Changing a Minibinder Against a Fodinibius ATPase

The target was a protein from Fodinibius annotated as an ATPase, and the chain used here may represent just one domain of it.

Target sequence: MKNIDSHFKQERSRIYDDQKHNAYRTTKKHPDPTICPVCGALYTNGRWTWEDLPEEASRVICPACRRTRDNYPAGIIELRGSFFDIHRTEIMNRVQHIKDLEISEHPLERFIRISEKKEKTTITTTGIHLARRIGDSLVKSYAGDLSYNYDDEHLIRVFWQRDL

The starting design was a helical minibinder of 87 residues.

Starting sequence: NIFKIKIKQLVQLQKLEIKDLVKAGKLTPEQSKERKAALEAEYQRLMDEAGKTKFDSPEERQAFQAKAEAQLDRYKASLLKEAEANQ

Here is the predicted structure of the unmutated complex.
């Protein structure tokens, strides 16, 4: 039987997590125009873009820069397998290319961190769509096994594995 | 193009810093106007040069970008030196 103290901590944690997730939402409205003082992306017409800075703009740190500062990803990609290990350089070059294409049209879709370990490579992203695009591209180009797992509407986990 | 995006980011952030220095009284409006104009001219020069250059390798593209970033860093260092001299 849980004590009353445990119930209060659980409820407070859920409320805090919901408030934190809301702070990172890419659909939050901002004054038009607004610039991110960290990356220089411009919010105008309801969208973040790479358009030129106007004479006057509000300042808000964009969701992508907030996630990067806080190490709070929207996507987590795990790459595994002996085929991946042998072709690592080629596959990672393709992964970087996909990221470059995505950021040009969608400024809030970026990498946060790449962690290369013996058993797996992990990539974290500021956006769900970049993580999904990488998984889809890898299976299209290299086959292998792809799966997605959504913890909720705020985080995607992408698993790609290919063995020889 | 990733080069254009990166240079745009650096120019945008320097323009914001110029505005902050004016607001803090560390740069005059006239100095601000000159600095923003110089940044815009350098941006246009870099875009023109990039558009006219055929890079033979990824290494040449990287070297060109690094050189452009270093030049923008020098603009920033000069800006900060001027702001400090005004105090």
């Amino acid at each position: 039987m849980k004590n009353i103290d445990s119930h209060f901590k659980q409820e407070r944690s859920r409320i805090y997590d919901d408030q934190k997730h809301n702070a990172y939402r890419t659909t939050k409205k901002h004054p038009d125009p607004t610039i991110c003082p960290v990356c220089g992306a411009l919010y105008t017409n309801g969208r973040w873009t790479w358009e030129d800075l106007p004479e006057e703009a509000s300042r808000v740190i964009c969701p992508a820069c907030r996630r990067t500062r806080d190490n709070y990803p929207a996507g987590i990609i795990e790459l595994r397998g002996s085929f991946f290990d042998i072709h690592r350089t080629e596959i990672m070059n393709r992964v970087q290319h996909i990221k470059d294409l995505e950021i040009s049209e969608h400024p809030l879709e970026r990498f946060i961190r790449i962690s290369e370990k013996k058993e797996k490579t992990t990539i974290t992203t500021t956006g769900i769509h970049l993580a999904r695009r990488i998984g889809d591209s890898l299976v299209k180009s290299y086959a292998g096994d792809l799966s997605y797992n959504y913890d909720d509407e705020h985080l995607i986990r992408v698993f790609w594995q290919r063995d020889l | 193009n990733i080069f254009k995006i990166k240079i745009k980011q650096l120019v945008q952030l320097q323009k914001l810093e110029i505005k902050d220095l004016v607001k803090a009284g560390k740069l005059t409006p006239e100095q601000s106007k000159e600095r923003k104009a110089a940044l815009e001219a350098e941006y246009q020069r870099l875009m023109d040069e990039a558009g006219k250059t055929k890079f033979d390798s990824p290494e040449e593209r990287q070297a060109f970008q690094a050189k452009a970033e270093a030049q923008l860093d020098r603009y920033k260092a000069s800006l900060l030196k001027e702001a400090e001299a005004n105090q």

The site on the target consisted mainly of two stretches of strand and loop, Ile35 to Gly40 and Trp50 to Arg59, with a helical patch around Asp100 and Ser104 at one end. It offered hydrophobic side chains, exposed backbone groups and several charges, and the binder laid its first helix across it. All structures and outcomes described here were computed, and none was measured in the laboratory. Each round altered the template, meaning the best design so far, and was judged against it.

Round 1 tried Ile2Val+Leu16Met+Lys19Arg. Ile2 had rested on the target's Asp100, Leu16 on its Ile35, Pro37 and Leu53, and Lys19 had hydrogen bonded to the backbone of its Glu55. All told, the variant was predicted to bind about as well as the template, which was retained. Val2 still met Asp100, Met16 traded Leu53 for Arg59, and Arg19 added a bond to the target's Pro54 backbone. Each replacement kept the character of the original, which probably explains the tolerance.

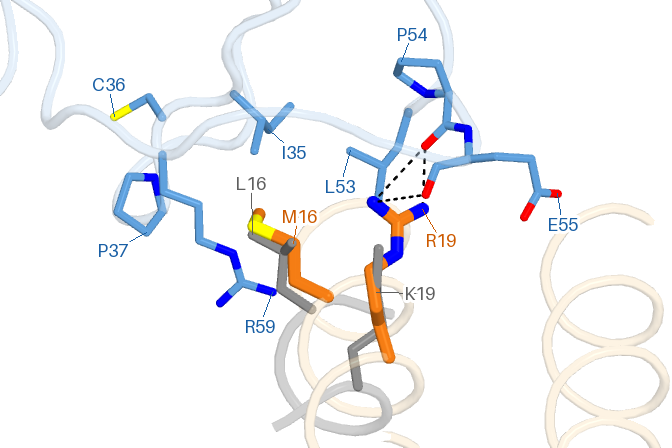
Leu16Met and Lys19Arg beside the target's Ile35, Pro37, Leu53 and Glu55, with old side chains in gray, new ones in orange and target residues in blue. Dashes in these pictures mark polar contacts in a single prediction; the text counts only contacts that most of the models share.

Round 2 introduced Lys8Leu+Gln9Asn+Gln12Tyr. Lys8 had formed a salt bridge with the target's Asp52. Gln9 had lain on the target's Trp50 and bonded to its Cys39 backbone, while Gln12 had bonded to the backbone of its Glu51 and Leu53. These changes sharply decreased the binder's predicted affinity. The variant could not be placed reliably on the target, and the simultaneous disturbance of several polar contacts was a plausible cause.

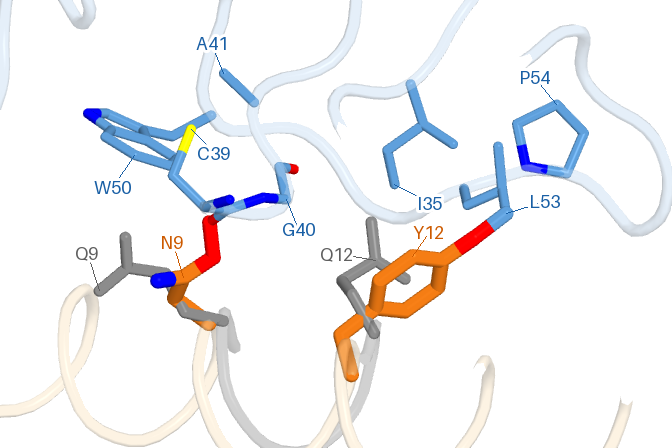
Gln12Tyr and Gln9Asn near the target's Cys39, Gly40, Trp50 and Leu53.

Round 3 made the single change Leu16Asn, at the residue lying against the target's Ile35, Pro37 and Leu53. Engineered into the template, it greatly loosened predicted binding. No dependable model of the complex emerged. Asparagine is close to leucine in size, but its amide needs hydrogen bonding partners that this hydrophobic patch presumably could not supply.

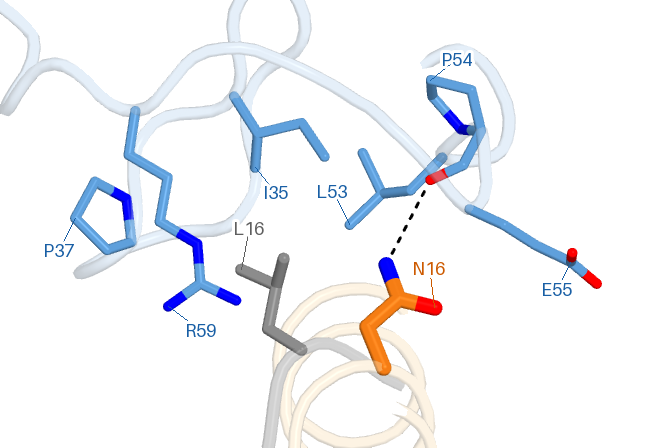
Leu16Asn facing the target's Ile35, Pro37 and Leu53.

Round 4 tested Arg61Ala in the binder's third helix, where the arginine had made no lasting contact with the target. The complex was expected to form about as readily as before, and the template stood. Ala61 made no steady contact either, so apparently little was at stake.

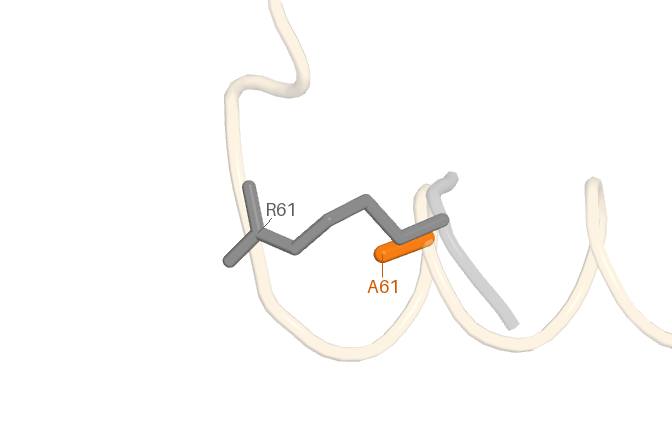
Arg61Ala, with no target residue near enough to be shown.

Round 5 combined Leu13Met+Lys15Arg+Leu16Ala. Leu13 had covered the target's Pro37 and Val38, Lys15 had grazed its Leu53, and Leu16 had occupied the hydrophobic patch. The variant was predicted to bind far more weakly. Its position on the target was uncertain. Alanine was probably too small to cover the patch, although the other two changes could have contributed.

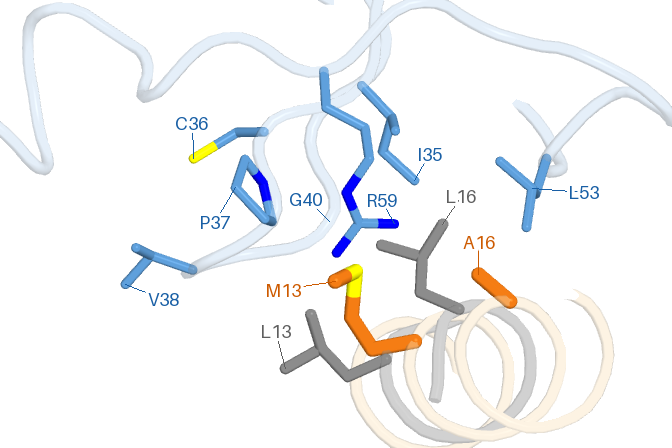
Leu13Met and Leu16Ala near the target's Ile35, Pro37, Val38 and Leu53.

Round 6 brought in Gln9Tyr+Leu13Glu+Asp20Gly. Gln9 had engaged the target's Cys39 and Trp50, Leu13 its Pro37 and Val38, and Asp20 had paired with its Arg59. Computed affinity fell steeply, and no trustworthy binding arrangement was found. Possible causes included the loss of an amide, a charge set against nonpolar groups, and a glycine that both removed a salt bridge and suited a helix poorly.

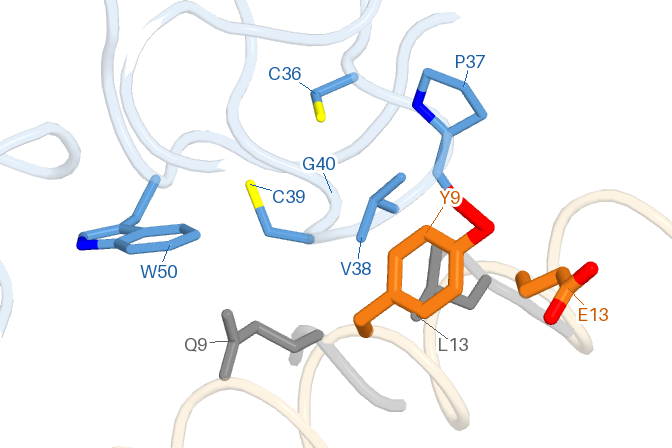
Gln9Tyr and Leu13Glu alongside the target's Pro37, Val38, Cys39 and Trp50.

Round 7 tried Ile5Tyr+Gln9Phe+Lys19Arg. Ile5 had sat against the target's Trp50 and Ser104, Gln9 against the same tryptophan, and Lys19 at its Glu55 backbone. In the model these changes loosened binding severely, leaving no well-defined complex. Since Arg19 had been tolerated in round 1, suspicion fell on the two aromatic rings. They may have crowded Trp50, and phenylalanine could not replace the hydrogen bond of Gln9.

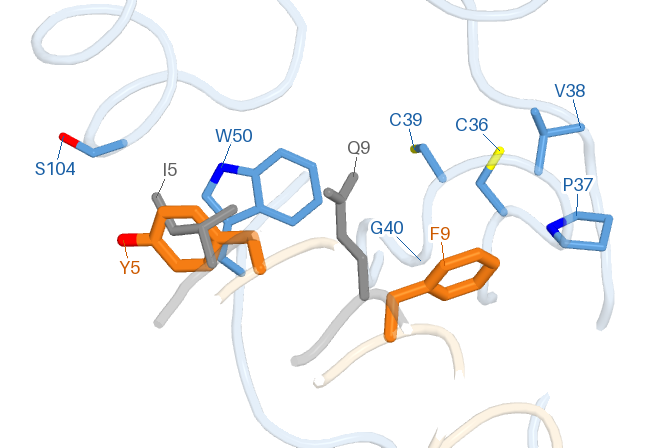
Gln9Phe and Ile5Tyr near the target's Cys39, Trp50 and Ser104.

Round 8 applied Ile5Val+Gln9His+Leu16Ala, altering the same two neighbors of the target's Trp50 and the leucine on its hydrophobic patch. The complex was predicted to form much less readily, and its geometry remained unresolved. Trimming two hydrophobic side chains probably left too little nonpolar contact, and the effect of histidine could not be separated out.

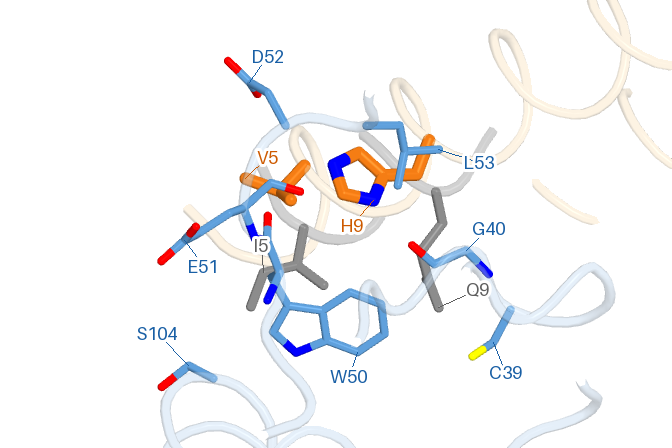
Gln9His and Ile5Val near the target's Cys39, Trp50 and Ser104.

Round 9 tested Gln12Tyr+Leu16Ile+Lys19Asp. Gln12 and Lys19 had both bonded to the target's backbone between Glu51 and Glu55, and Leu16 had nestled against its Ile35, Pro37 and Leu53. Overall, the variant was expected to bind much more weakly. The binder shifted on the target, and Tyr12 touched Asp52 and Leu53 without making the backbone bonds. Ile16 made only glancing contacts, and Asp19, perhaps repelled by the acidic loop, made no steady ones. The result suggested that bulk was no substitute for well-placed hydrogen bonds.

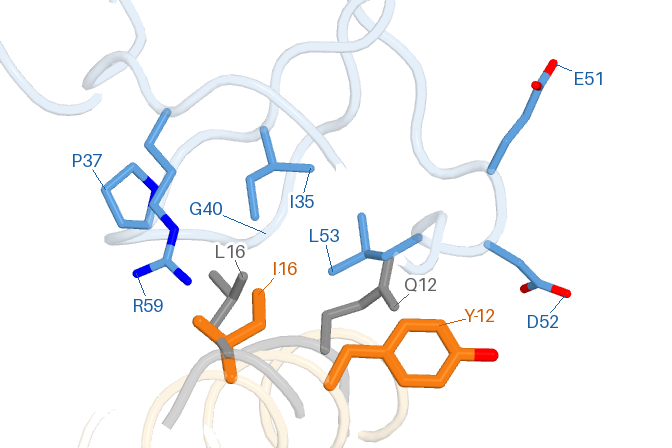
Gln12Tyr and Leu16Ile among the target's Ile35, Pro37, Asp52 and Leu53.

Round 10 introduced Lys19Val+Lys36Arg+Tyr43Gln. Lys19 had bonded to the target's Glu55 backbone. In the binder's second helix, Lys36 had brushed Glu55 and Tyr43 had made no steady contact. The changes increased predicted affinity, and all three were carried forward as the new template. Val19 only skimmed the target and Gln43 stayed clear, but Arg36 bonded to the target's Leu53 backbone. The binder's Gln12 gained packing and a backbone bond at the target's Gly40, while its Lys8 lost the salt bridge to Asp52. The added backbone bonds may have outweighed the losses, though no one change could be credited.

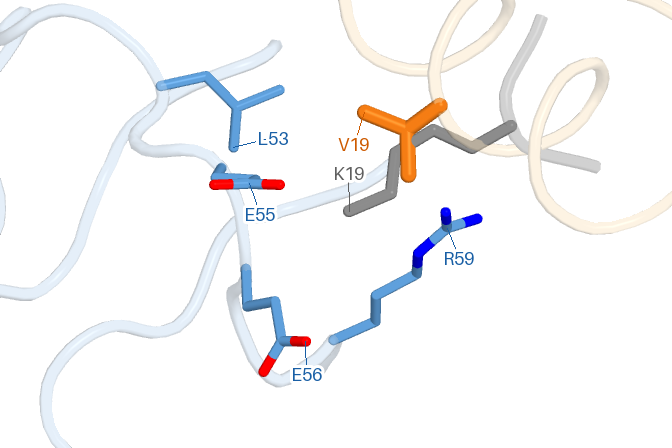
Lys19Val beside the target's Leu53, Glu55, Glu56 and Arg59.

Round 11 made Leu16Gln alone, again at the contact with the target's Ile35, Pro37 and Leu53. Built into the new template, it drastically loosened predicted binding, and no credible placement remained. Glutamine reaches farther than asparagine yet fared similarly, which implicated polarity more than length.

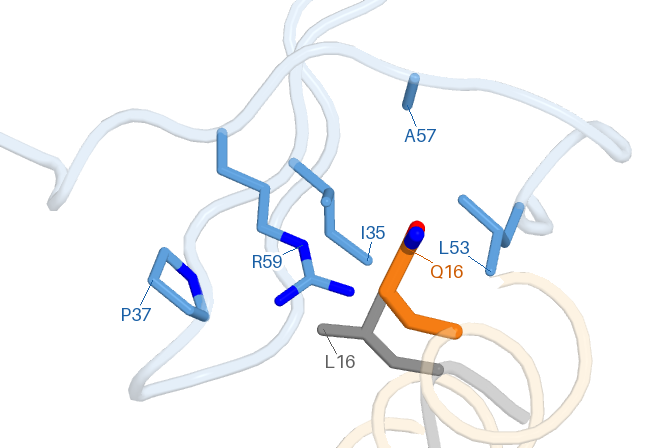
Leu16Gln facing the target's Ile35, Pro37 and Leu53.

Round 12 combined Gln12Arg+Val19Lys+Ala50Gly. Gln12 by now bonded to the backbone of the target's Gly40, Glu51 and Leu53. Val19 lay lightly against its Glu55 and Arg59, and the binder's Ala50 had no steady partner. The complex was predicted to form less readily. Arg12 and Lys19 made salt bridges with the target's Asp52 and Glu55, respectively, but the binder moved and position 12 lost its backbone bonds. Gln9 switched backbone partners, and Leu13 and Leu16 each lost a hydrophobic contact. The new charge pairs apparently did not repay the disturbed fit, and glycine may also have weakened the second helix.

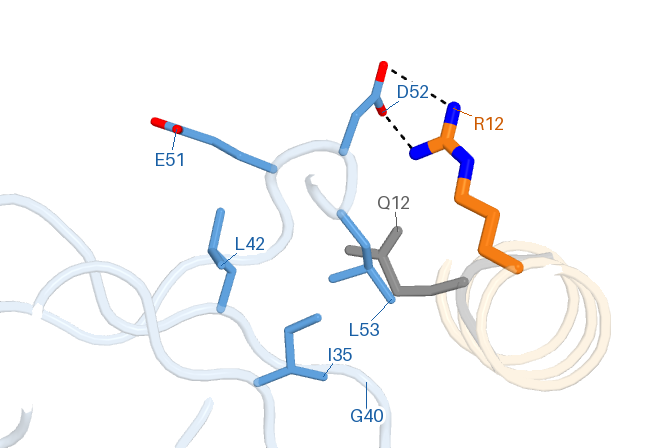
Gln12Arg near the target's Gly40, Glu51, Asp52 and Leu53.

Round 13 tried Leu13Gln+Val19Leu+Arg61Phe. Leu13 had lain over the target's Pro37 and Val38, Val19 at the edge of the site, and Arg61, in this template, had paired with the target's Asp100. Taken together, the changes gave weaker predicted binding. Gln13 bonded to the Val38 backbone in place of the hydrophobic packing, Leu19 made only slight contact, and Phe61 had no steady partner. The binder's Gln9 and Arg36 lost their backbone bonds, although its Lys8 and Gln43 engaged the target's Asp52. Lost packing at position 13 was one likely contributor.

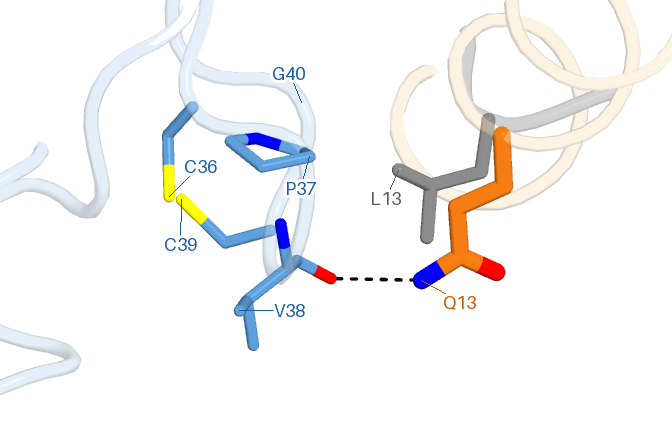
Leu13Gln beside the target's Pro37, Val38 and Cys39.

Round 14 tested Ile5Lys+Leu13Ile+Lys15Arg. Ile5 had contacted the target's Trp50, Ile103 and Ser104, Leu13 its Pro37 and Val38, and Lys15 its Leu53. Modelled affinity dropped greatly. Lys5 no longer reached Ile103, Ile13 touched only Cys39, and Arg36 lost its backbone bond. Salt bridges appeared from Arg15 to the target's Asp52 and from the binder's Lys23 to the target's Glu56, but again they seemed poor compensation for hydrophobic fit.

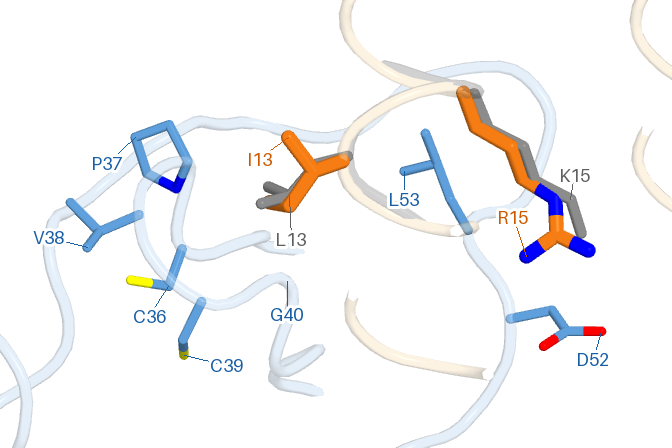
Leu13Ile and Lys15Arg near the target's Pro37, Val38, Asp52 and Leu53.

Round 15 made Lys26Asn in a binder loop that position 26 occupied without steady target contact. The change roughly preserved predicted binding and was not adopted. Asn26 also stayed off the target. The salt bridge from the binder's Lys8 to the target's Asp52 returned without evident benefit, suggesting that it mattered little.

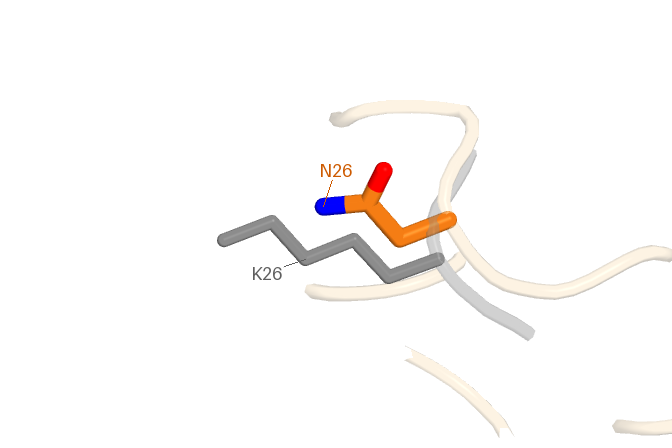
Lys26Asn, with no target residue close enough to appear.

Round 16 introduced Ile5Leu+Gln12Phe+Leu16Glu, at the contacts with the target's Trp50 region, its exposed backbone and its hydrophobic patch, respectively. The complex was expected to form far less readily, and no reliable structure was obtained. Phenylalanine cannot make the side-chain hydrogen bonds of glutamine, and glutamate would bring a charge to a nonpolar surface, so either might have been enough.

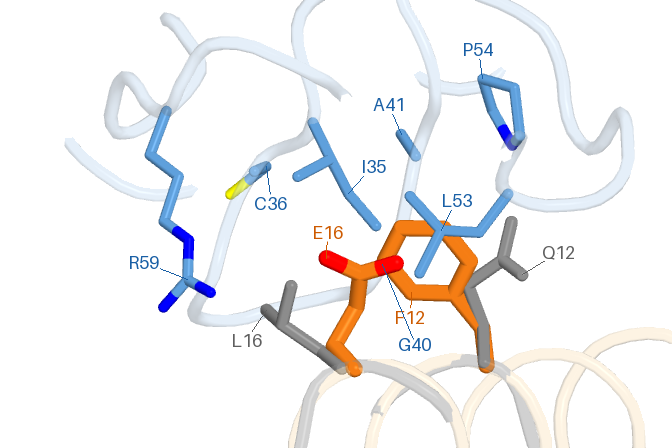
Gln12Phe and Leu16Glu, overlaid on the template's pose, near the target's Ile35, Gly40, Leu53 and Arg59.

Round 17 made the single change Gln12Asn. Gln12 had packed among the target's Ile35, Gly40, Asp52 and Leu53 and bonded to the backbone of its Gly40, Glu51 and Leu53. All told, the variant was predicted to bind more strongly, and it became the template. Asn12 kept all those contacts, and the binder's Gln43 gained a hydrogen bond to the target's Asp52. The shorter amide may have made the same bonds with less loss of flexibility, but the contacts alone did not settle the cause.

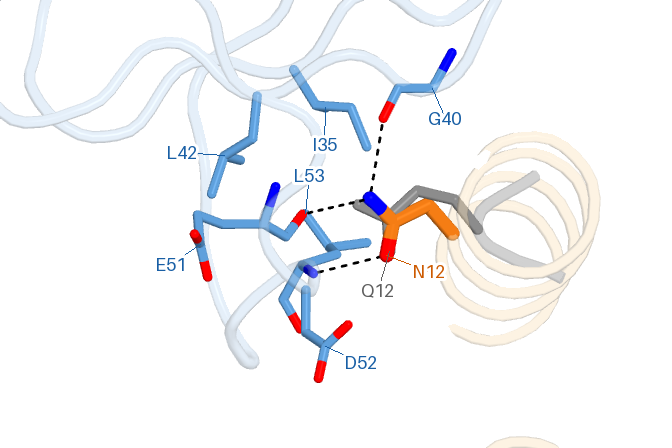
Gln12Asn among the target's Ile35, Gly40, Glu51, Asp52 and Leu53.

The best design overall thus carried Gln12Asn+Lys19Val+Lys36Arg+Tyr43Gln. Its interface was modelled with confidence, and it was predicted to bind far better than the starting design.

Final sequence: NIFKIKIKQLVNLQKLEIVDLVKAGKLTPEQSKERRAALEAEQQRLMDEAGKTKFDSPEERQAFQAKAEAQLDRYKASLLKEAEANQ

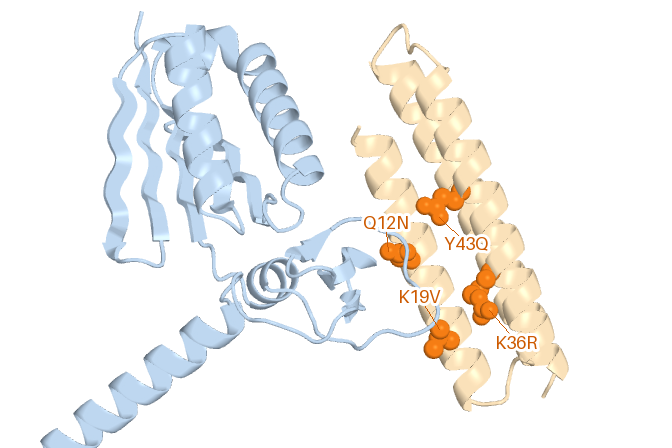
The whole final complex, with the target in pale blue, the binder in pale orange and the side chains that differ from the start as orange spheres.

For this target, the predictions favored a binder helix combining hydrophobic packing with hydrogen bonds to exposed backbone. The clearest preferences were an amide at position 12, asparagine over glutamine, for the backbone of the target's Gly40, Glu51 and Leu53, and leucine or possibly methionine at position 16 for the patch around its Ile35 and Pro37. On evidence from combined changes only, they also favored keeping Leu13 over the target's Pro37 and Val38, Gln9 at its Cys39 backbone, and Ile5 against its Trp50 and Ile103. At the rim, the best model paired the binder's Asp20, Arg36 and Gln43 with the target's Arg59, Glu55 and Asp52, respectively, while positions 2, 19 and 26 allowed some variation. The predictions argued against polar side chains at position 16 and, less directly, against alanine there, bulky residues at positions 9 and 12, and salt bridges gained at the expense of the central fit.